# Side-chain substitutions in a helical minibinder against the Spo0A C-terminal domain

The target was a sporulation initiation factor Spo0A C-terminal domain-containing protein from Bacillota. Its site posed a problem of mixed chemistry: exposed leucine, tryptophan and valine side chains lay among lysines, carboxylates and neutral polar groups. A binder had to cover nonpolar surface while compensating polar groups for the water it displaced.

Target sequence: MQKTISDYLLSLGFIPNKCGYRYVFDLIYLATSGKEILPLKYVGYAEIAKKYKKTVDTVEKDVQNAISAAWLKGDVDALYNEFGETIDMKKGKPGNKQFIMTAAASILSKNKN

Starting sequence of the 63-residue binder: MSIKERIRALEARLSYLDTEFWATDKESFALGNKSPALKRRLASLLRDRKRVQRQLKEAKAQQ

Predicted complex (target, then binder):
Amino acid sequence: MQKTISDYLLSLGFIPNKCGYRYVFDLIYLATSGKEILPLKYVGYAEIAKKYKKTVDTVEKDVQNAISAAWLKGDVDALYNEFGETIDMKKGKPGNKQFIMTAAASILSKNKN
Amino acid sequence: MSIKERIRALEARLSYLDTEFWATDKESFALGNKSPALKRRLASLLRDRKRVQRQLKEAKAQQ
């Protein structure tokens, strides 16, 4: 599972040496493990903030920045292939919740085979 | 305009779009990502960047 998540994020253009990458990774891991992470403000971000001794606001900001960086610098065709059916790429980047939950669902679908 | 001048202009355009994207993303985050106008601006900046990036690739192929 961990290699599957890392390969997924790297293929979309996430930068592994940023704190936001680790937070996004851990949130997807929790979601694919069946753990409740919603609402992110009170559950998912709080769990990550506790683990890394950060504030919820810092975790949320770093998650936002990681997703935004991937959309800015990532391969648009790879992003469209992963999100084109669930997110209209012409409307811009997804929100944090939308990205994380879509990514977790996509990873679980691929692993069911 | 020479191909080298065009490449430099396109690179300058990319740098401007990257700067505007991060400034706009920071503003959107500060408003809780609830501004439809900023969301539309972010989408426009991403589309423009993709177009300029393709133009830059084509120009470098002619060099």

All structures described here, and all gains, losses and neutral effects, were computational estimates rather than measurements.

In the starting model, binder helix 1 presented D18, F21, W22, D25 and F29 to the target, the following loop supplied N33, and helix 2 added L46, R49 and K50. All mutations were in the binder. Each mutant was built from and compared with the reference, meaning the best design up to that point.

## 1. L42I and R49N

L42I with R49N was predicted to be advantageous. Binder R49 had rested against target L72 and hydrogen-bonded to its backbone, but carried a positive charge close to target K73. N49 kept the packing without the charge or the bond, while binder K50 gained hydrogen bonds to the backbone of target W71, L72 and G74. Position 42 only grazed target K93 before and after. Relief of repulsion was a plausible cause, although neither mutation was isolated. This mutant became the reference.

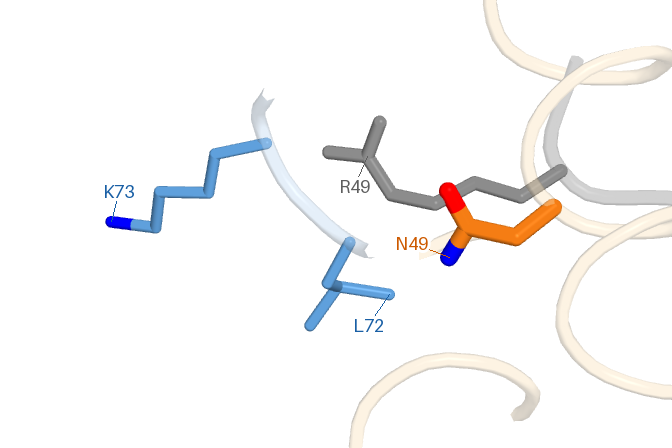
R49N beside target L72 and K73, with the old side chain gray, the new one orange and target residues blue. Each close-up shows one of several predicted models, with close polar atoms joined by dashes; the text goes by what most predictions agree on, which may be fewer bonds.

## 2. W22F and F29Y

W22F with F29Y was predicted to be tolerated, with essentially no change in binding. F22 covered target S68, A69 and L72, as tryptophan had. Y29 retained the packing against target E60, K61 and Q64 and added hydrogen bonds to E60 and the D57 backbone. Binder K50 gained contact with target L72, and binder L46 lost contact with target K93. Aromatic rings apparently preserved the fit, while the extra bonds brought no evident net benefit. The reference was retained.

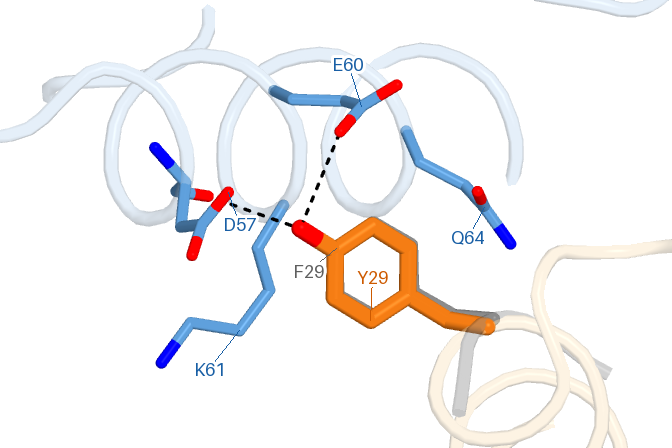
F29Y with target D57, E60, K61 and Q64.

## 3. D25H and N49V

D25H with N49V was predicted to be severely damaging. Binder D25 had hydrogen-bonded to target Q64 and S68 and formed a salt bridge with K93, while binder N49 had leaned on target L72. The mutant could not be placed reliably, so its contacts were unknown. Histidine lacks the negative charge for that bridge, but valine at position 49 may also have contributed. Neither mutation was kept.

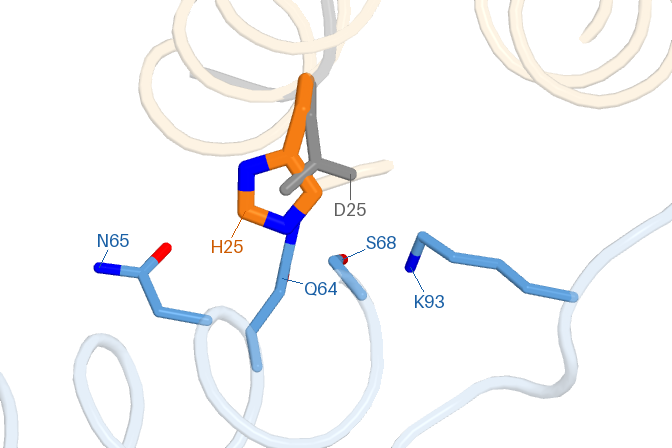
D25H laid onto the reference pose, with target Q64, N65, S68 and K93.

## 4. W22G and K50M

With W22G and K50M, predicted binding was far weaker, and the pair was dropped. No dependable model of the complex emerged. Glycine removed the ring that had covered target S68, A69 and L72, and it also tends to loosen helices. Methionine's side chain could not donate lysine's hydrogen bonds to the target backbone. The two effects could not be separated.

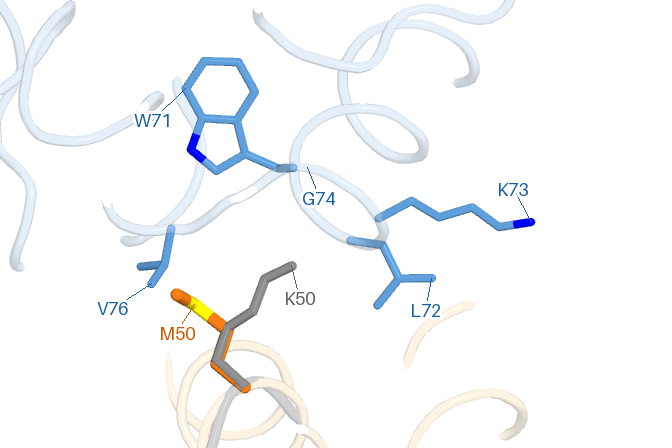
K50M superimposed on the reference pose, near target W71, L72, K73, G74 and V76.

## 5. D25Y and K50V

D25Y with K50V was predicted to destabilize the complex greatly, leaving the binder's orientation uncertain. Tyrosine put a bulky neutral ring where a small carboxylate had linked target Q64, S68 and K93. Valine was probably too short to replace binder K50 against target V76, and its side chain cannot hydrogen-bond. The reference stood.

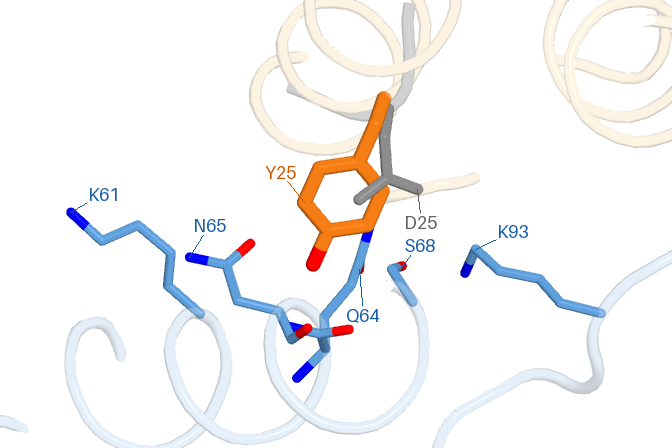
D25Y overlaid on the reference pose, with target K61, Q64, N65, S68 and K93.

## 6. D25K and F29V

Combining D25K and F29V was predicted to diminish binding sharply, and both were discarded. Without a trustworthy structure, explanations rested on the earlier contacts. Lysine would have turned attraction to target K93 into repulsion, and valine would have covered less of target E60, K61 and Q64 than phenylalanine did.

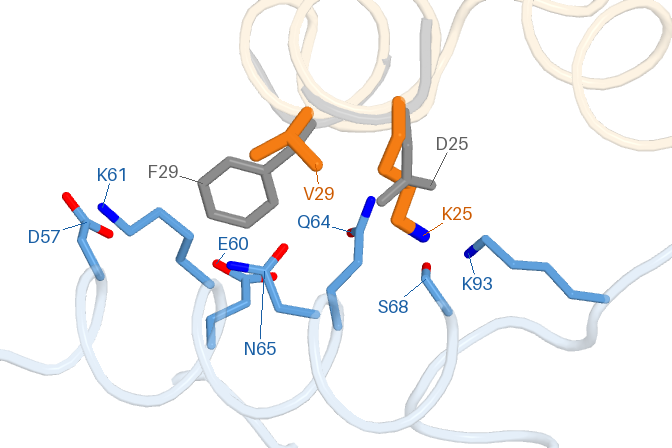
D25K and F29V on the reference pose, with target D57, E60, K61, Q64, N65, S68 and K93.

## 7. F29L and N33D

The modelled interface deteriorated with F29L and N33D. L29 still lay against target E60, K61 and Q64, but D33 lost the loop's hydrogen bond to Q64 and only brushed that residue. Binder L46 also lost contact with target K93. The smaller nonpolar surface of leucine, the loss of asparagine's amide donor, or both could have been responsible. The reference was unchanged.

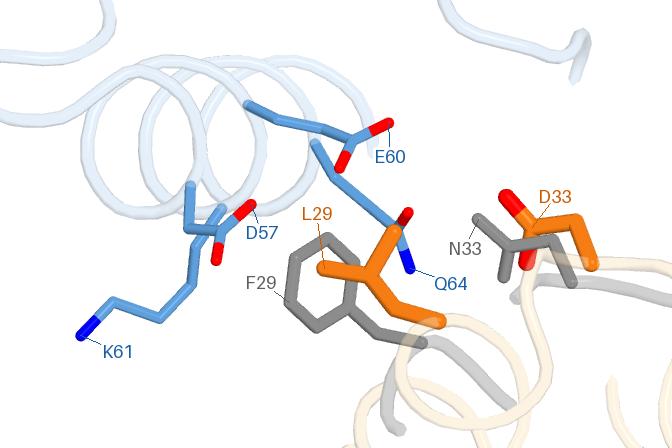
F29L and N33D with target D57, E60, K61 and Q64.

## 8. D25G and I42M

D25G with I42M was predicted to be highly damaging and yielded no well-defined complex. Binder I42 had made only marginal contact with target K93, whereas D25 had supplied a salt bridge and hydrogen bonds. Losing the carboxylate to a helix-weakening glycine was thus the likelier cause, though an unproven one. Neither mutation was carried forward.

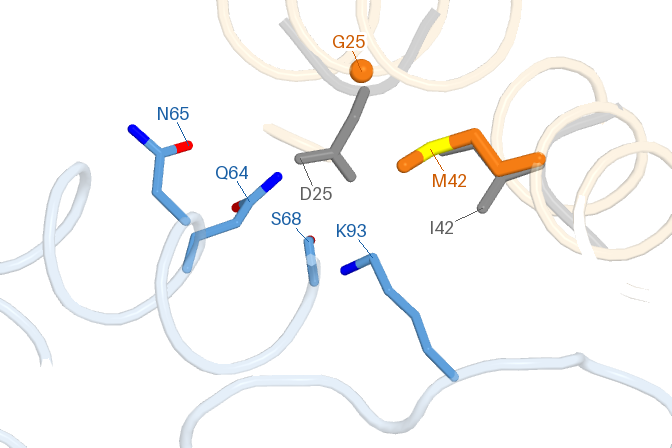
D25G and I42M laid onto the reference pose, with target Q64, N65, S68 and K93.

## 9. W22L and N33E

W22L and N33E made predicted binding much weaker and were set aside. The binding geometry was unresolved. Leucine, although hydrophobic, lacks the broad face that tryptophan had laid over target S68, A69 and L72. Glutamate lengthened and charged the loop side chain that had bonded to target Q64. Either change could have spoiled the fit.

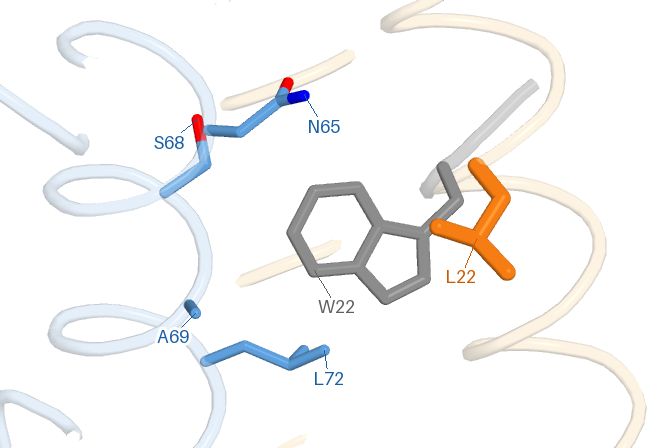
W22L on the reference pose, facing target N65, S68, A69 and L72.

## 10. D25A and R54L

D25A with R54L was predicted to destabilize the complex severely, and no credible arrangement was obtained. Binder R54, in helix 2, had only skimmed target V76 and D77. Because alanine suits helices, the result pointed more toward lost polar contacts at position 25 than toward a weakened helix, although R54L could not be excluded. The reference was kept.

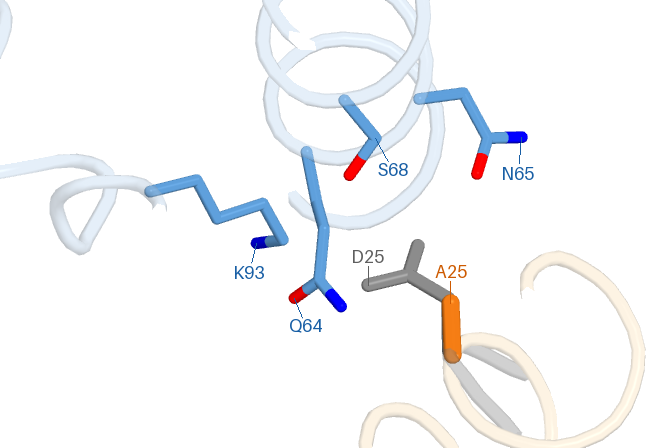
D25A overlaid on the reference pose, with target Q64, N65, S68 and K93.

## 11. F29E

F29E alone was predicted to diminish binding drastically and was rejected. The phenyl ring had rested on target E60, K61 and Q64, which offer nonpolar methylene groups beneath their polar tips. The mutant had no reliable placement, but glutamate presumably gave up that packing and brought negative charge near target D57 and E60.

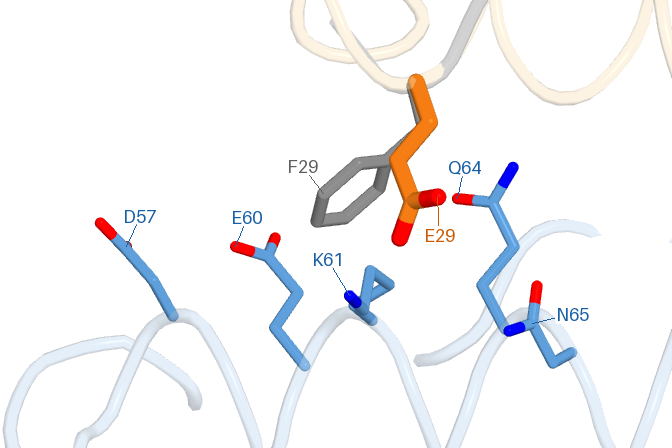
F29E superimposed on the reference pose, with target D57, E60, K61, Q64 and N65.

## 12. K26N and I42T

The modelled interface improved with K26N and I42T. Binder K26, in helix 1, had lacked a persistent partner, whereas N26 hydrogen-bonded to target K61. T42 gave up the marginal contact with target K93, and binder R47 gained a hydrogen bond to the backbone of target K90. A neutral acceptor plausibly suited target K61 better than another lysine did, but credit could not be assigned to either mutation alone. This mutant became the reference.

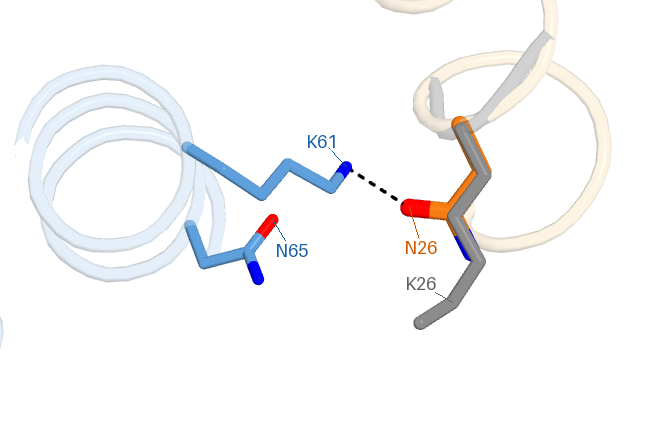
K26N with target K61 and N65.

## 13. D25I

D25I was predicted to be very damaging and was not retained. In the reference, binder D25 bonded to target S68 and paired with K93. Isoleucine could do neither, and the mutant's position on the target was indeterminate. This single mutation showed that replacing the aspartate could by itself cause a large predicted loss.

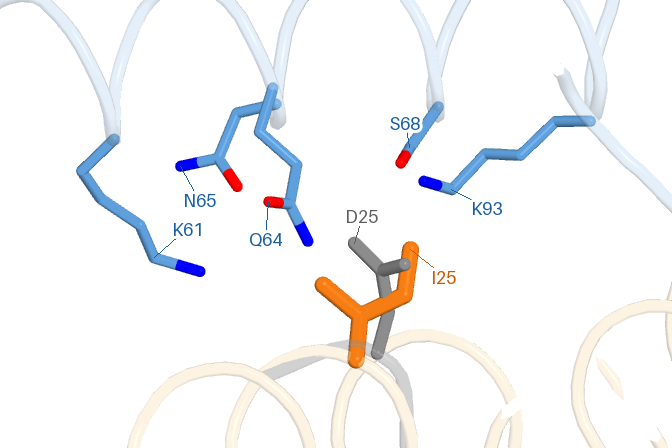
D25I on the reference pose, with target K61, Q64, N65, S68 and K93.

## 14. N33D and A43R

With N33D and A43R, the modelled interface deteriorated markedly. In helix 2, R43 packed against target K90, K91 and G92, which alanine had scarcely reached, and bonded to the K90 backbone. However, binder R47 lost its own bond to that backbone, and D33 lost the bond to target Q64. Arginine also added positive charge beside target lysines. These costs may have outweighed the added packing, though the contacts did not fully explain the size of the loss. Both mutations were dropped.

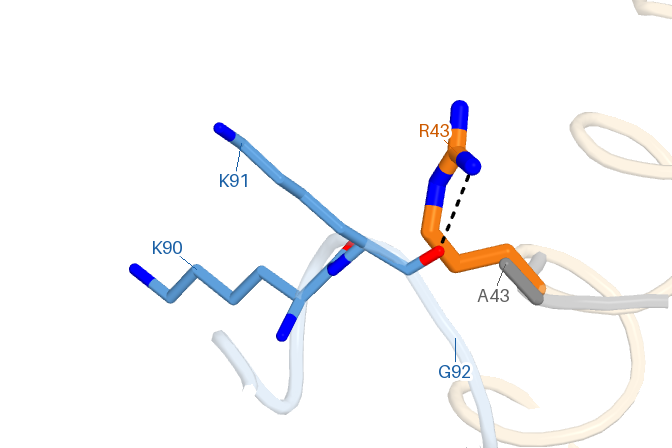
A43R with target K90, K91 and G92.

## 15. K50Y

K50Y was predicted to boost binding substantially. Lysine had bonded to the backbone of target W71, L72 and G74 and lain against V76. Tyrosine kept the W71 bond and the V76 contact, while binder N49 gained a bond to the backbone of target L72. The rigid ring probably covered this nonpolar patch better and cost less to remove from water than a charged amine. This mutant became the reference.

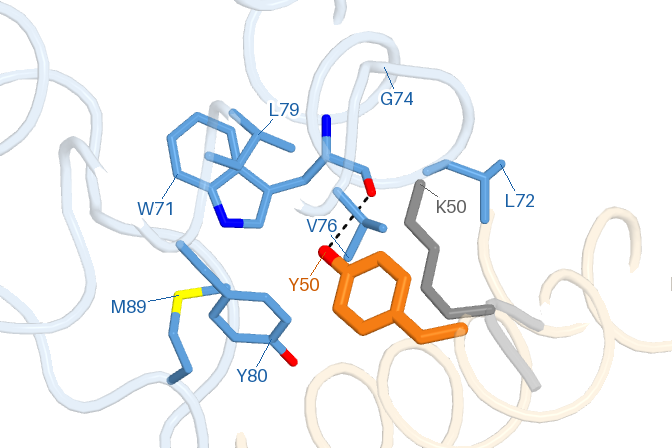
K50Y with target W71, L72, G74, V76, L79, Y80 and M89.

## 16. D25Y

D25Y on its own made predicted binding far weaker, with no convincing bound structure. The substitution from mutant 5 was therefore unfavorable even without K50V. A phenol evidently could not stand in for the compact carboxylate among target Q64, S68 and K93. The reference stood.

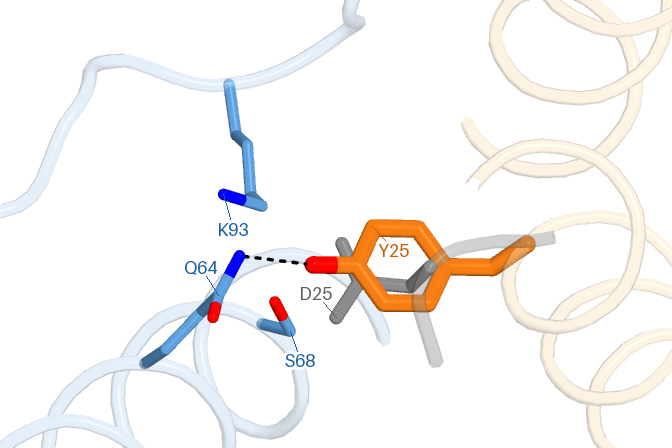
D25Y with target Q64, S68 and K93.

## 17. F21L and D25N

F21L with D25N was predicted to destabilize the complex strongly, and new contacts could not be assigned. Asparagine preserved aspartate's size and some hydrogen bonding, which suggested that the charge mattered. However, leucine also removed the ring that had lain against target S68, L72 and K93, so charge was not tested cleanly. Neither mutation was adopted.

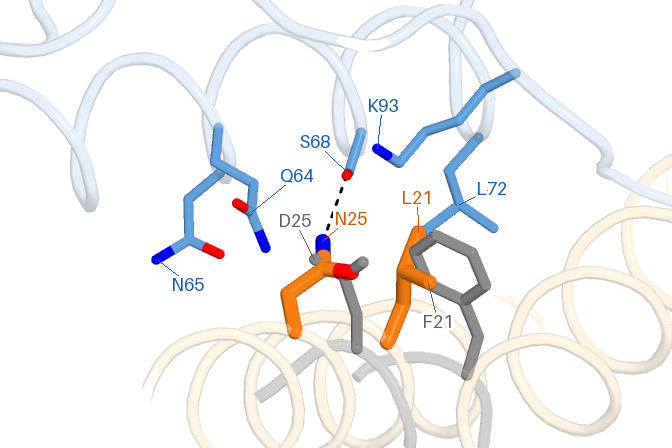
D25N and F21L with target Q64, N65, S68, L72 and K93.

## 18. D25Y and L46I

D25Y with L46I was predicted to be severely damaging, again without a settled binding geometry. Binder L46 had nestled against target W71, L72 and G92, and isoleucine's different branching might have altered that fit. Since D25Y alone had already caused a large loss, the effect of L46I remained unknown. The reference was retained.

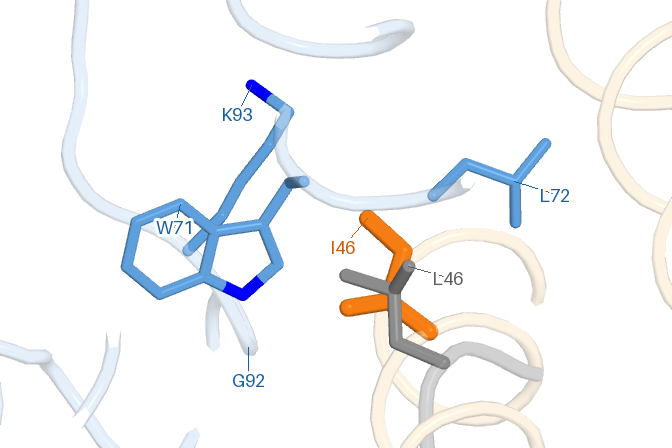
L46I with target W71, L72, G92 and K93.

## Final design and preferences of the site

Mutant 15 was the best overall. It differed from the start by K26N, L42T, R49N and K50Y, its interface was modelled with confidence, and its predicted binding was far stronger.

Final sequence: MSIKERIRALEARLSYLDTEFWATDNESFALGNKSPALKRRTASLLRDNYRVQRQLKEAKAQQ

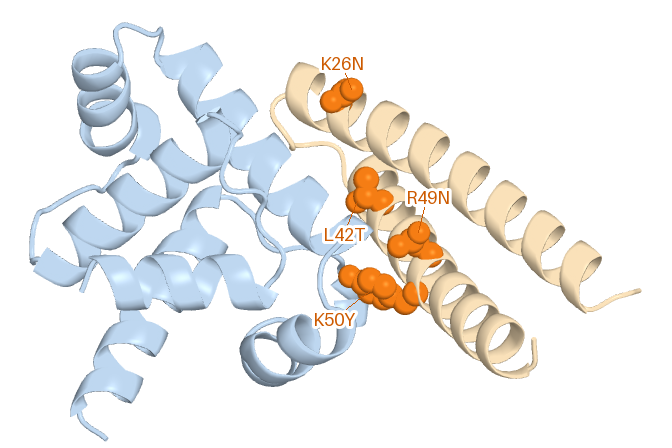
The final complex, with the target pale blue, the binder pale orange and side chains that differ from the start shown as orange spheres.

On binder helix 1, the predictions favored aspartate at position 25, linking target Q64, S68 and K93; every mutant that replaced it fared much worse. Around it they favored aromatic rings: F21 and W22 over target S68 and L72, and F29 across target E60, K61 and Q64, with F22 and Y29 tolerated together. Neutral amides at binder positions 26 and 33 suited target K61 and Q64, respectively. Binder D18 paired with target K73 but was never varied.

On helix 2, the clearest preference was for tyrosine at position 50, which combined a bond to the backbone of target W71 with packing against V76. The best model also held binder L46 against target W71 and L72, neutral N49 beside target L72, and binder R47 at the backbone of target K90.

The predictions argued against replacing binder D25 or making position 29 acidic. Less directly, because the evidence came from paired mutations, they disfavored nonaromatic residues at 21, 22 and 29, acids at 33, and positive charge at 26, 43 and 49, all three of which lay near target lysines.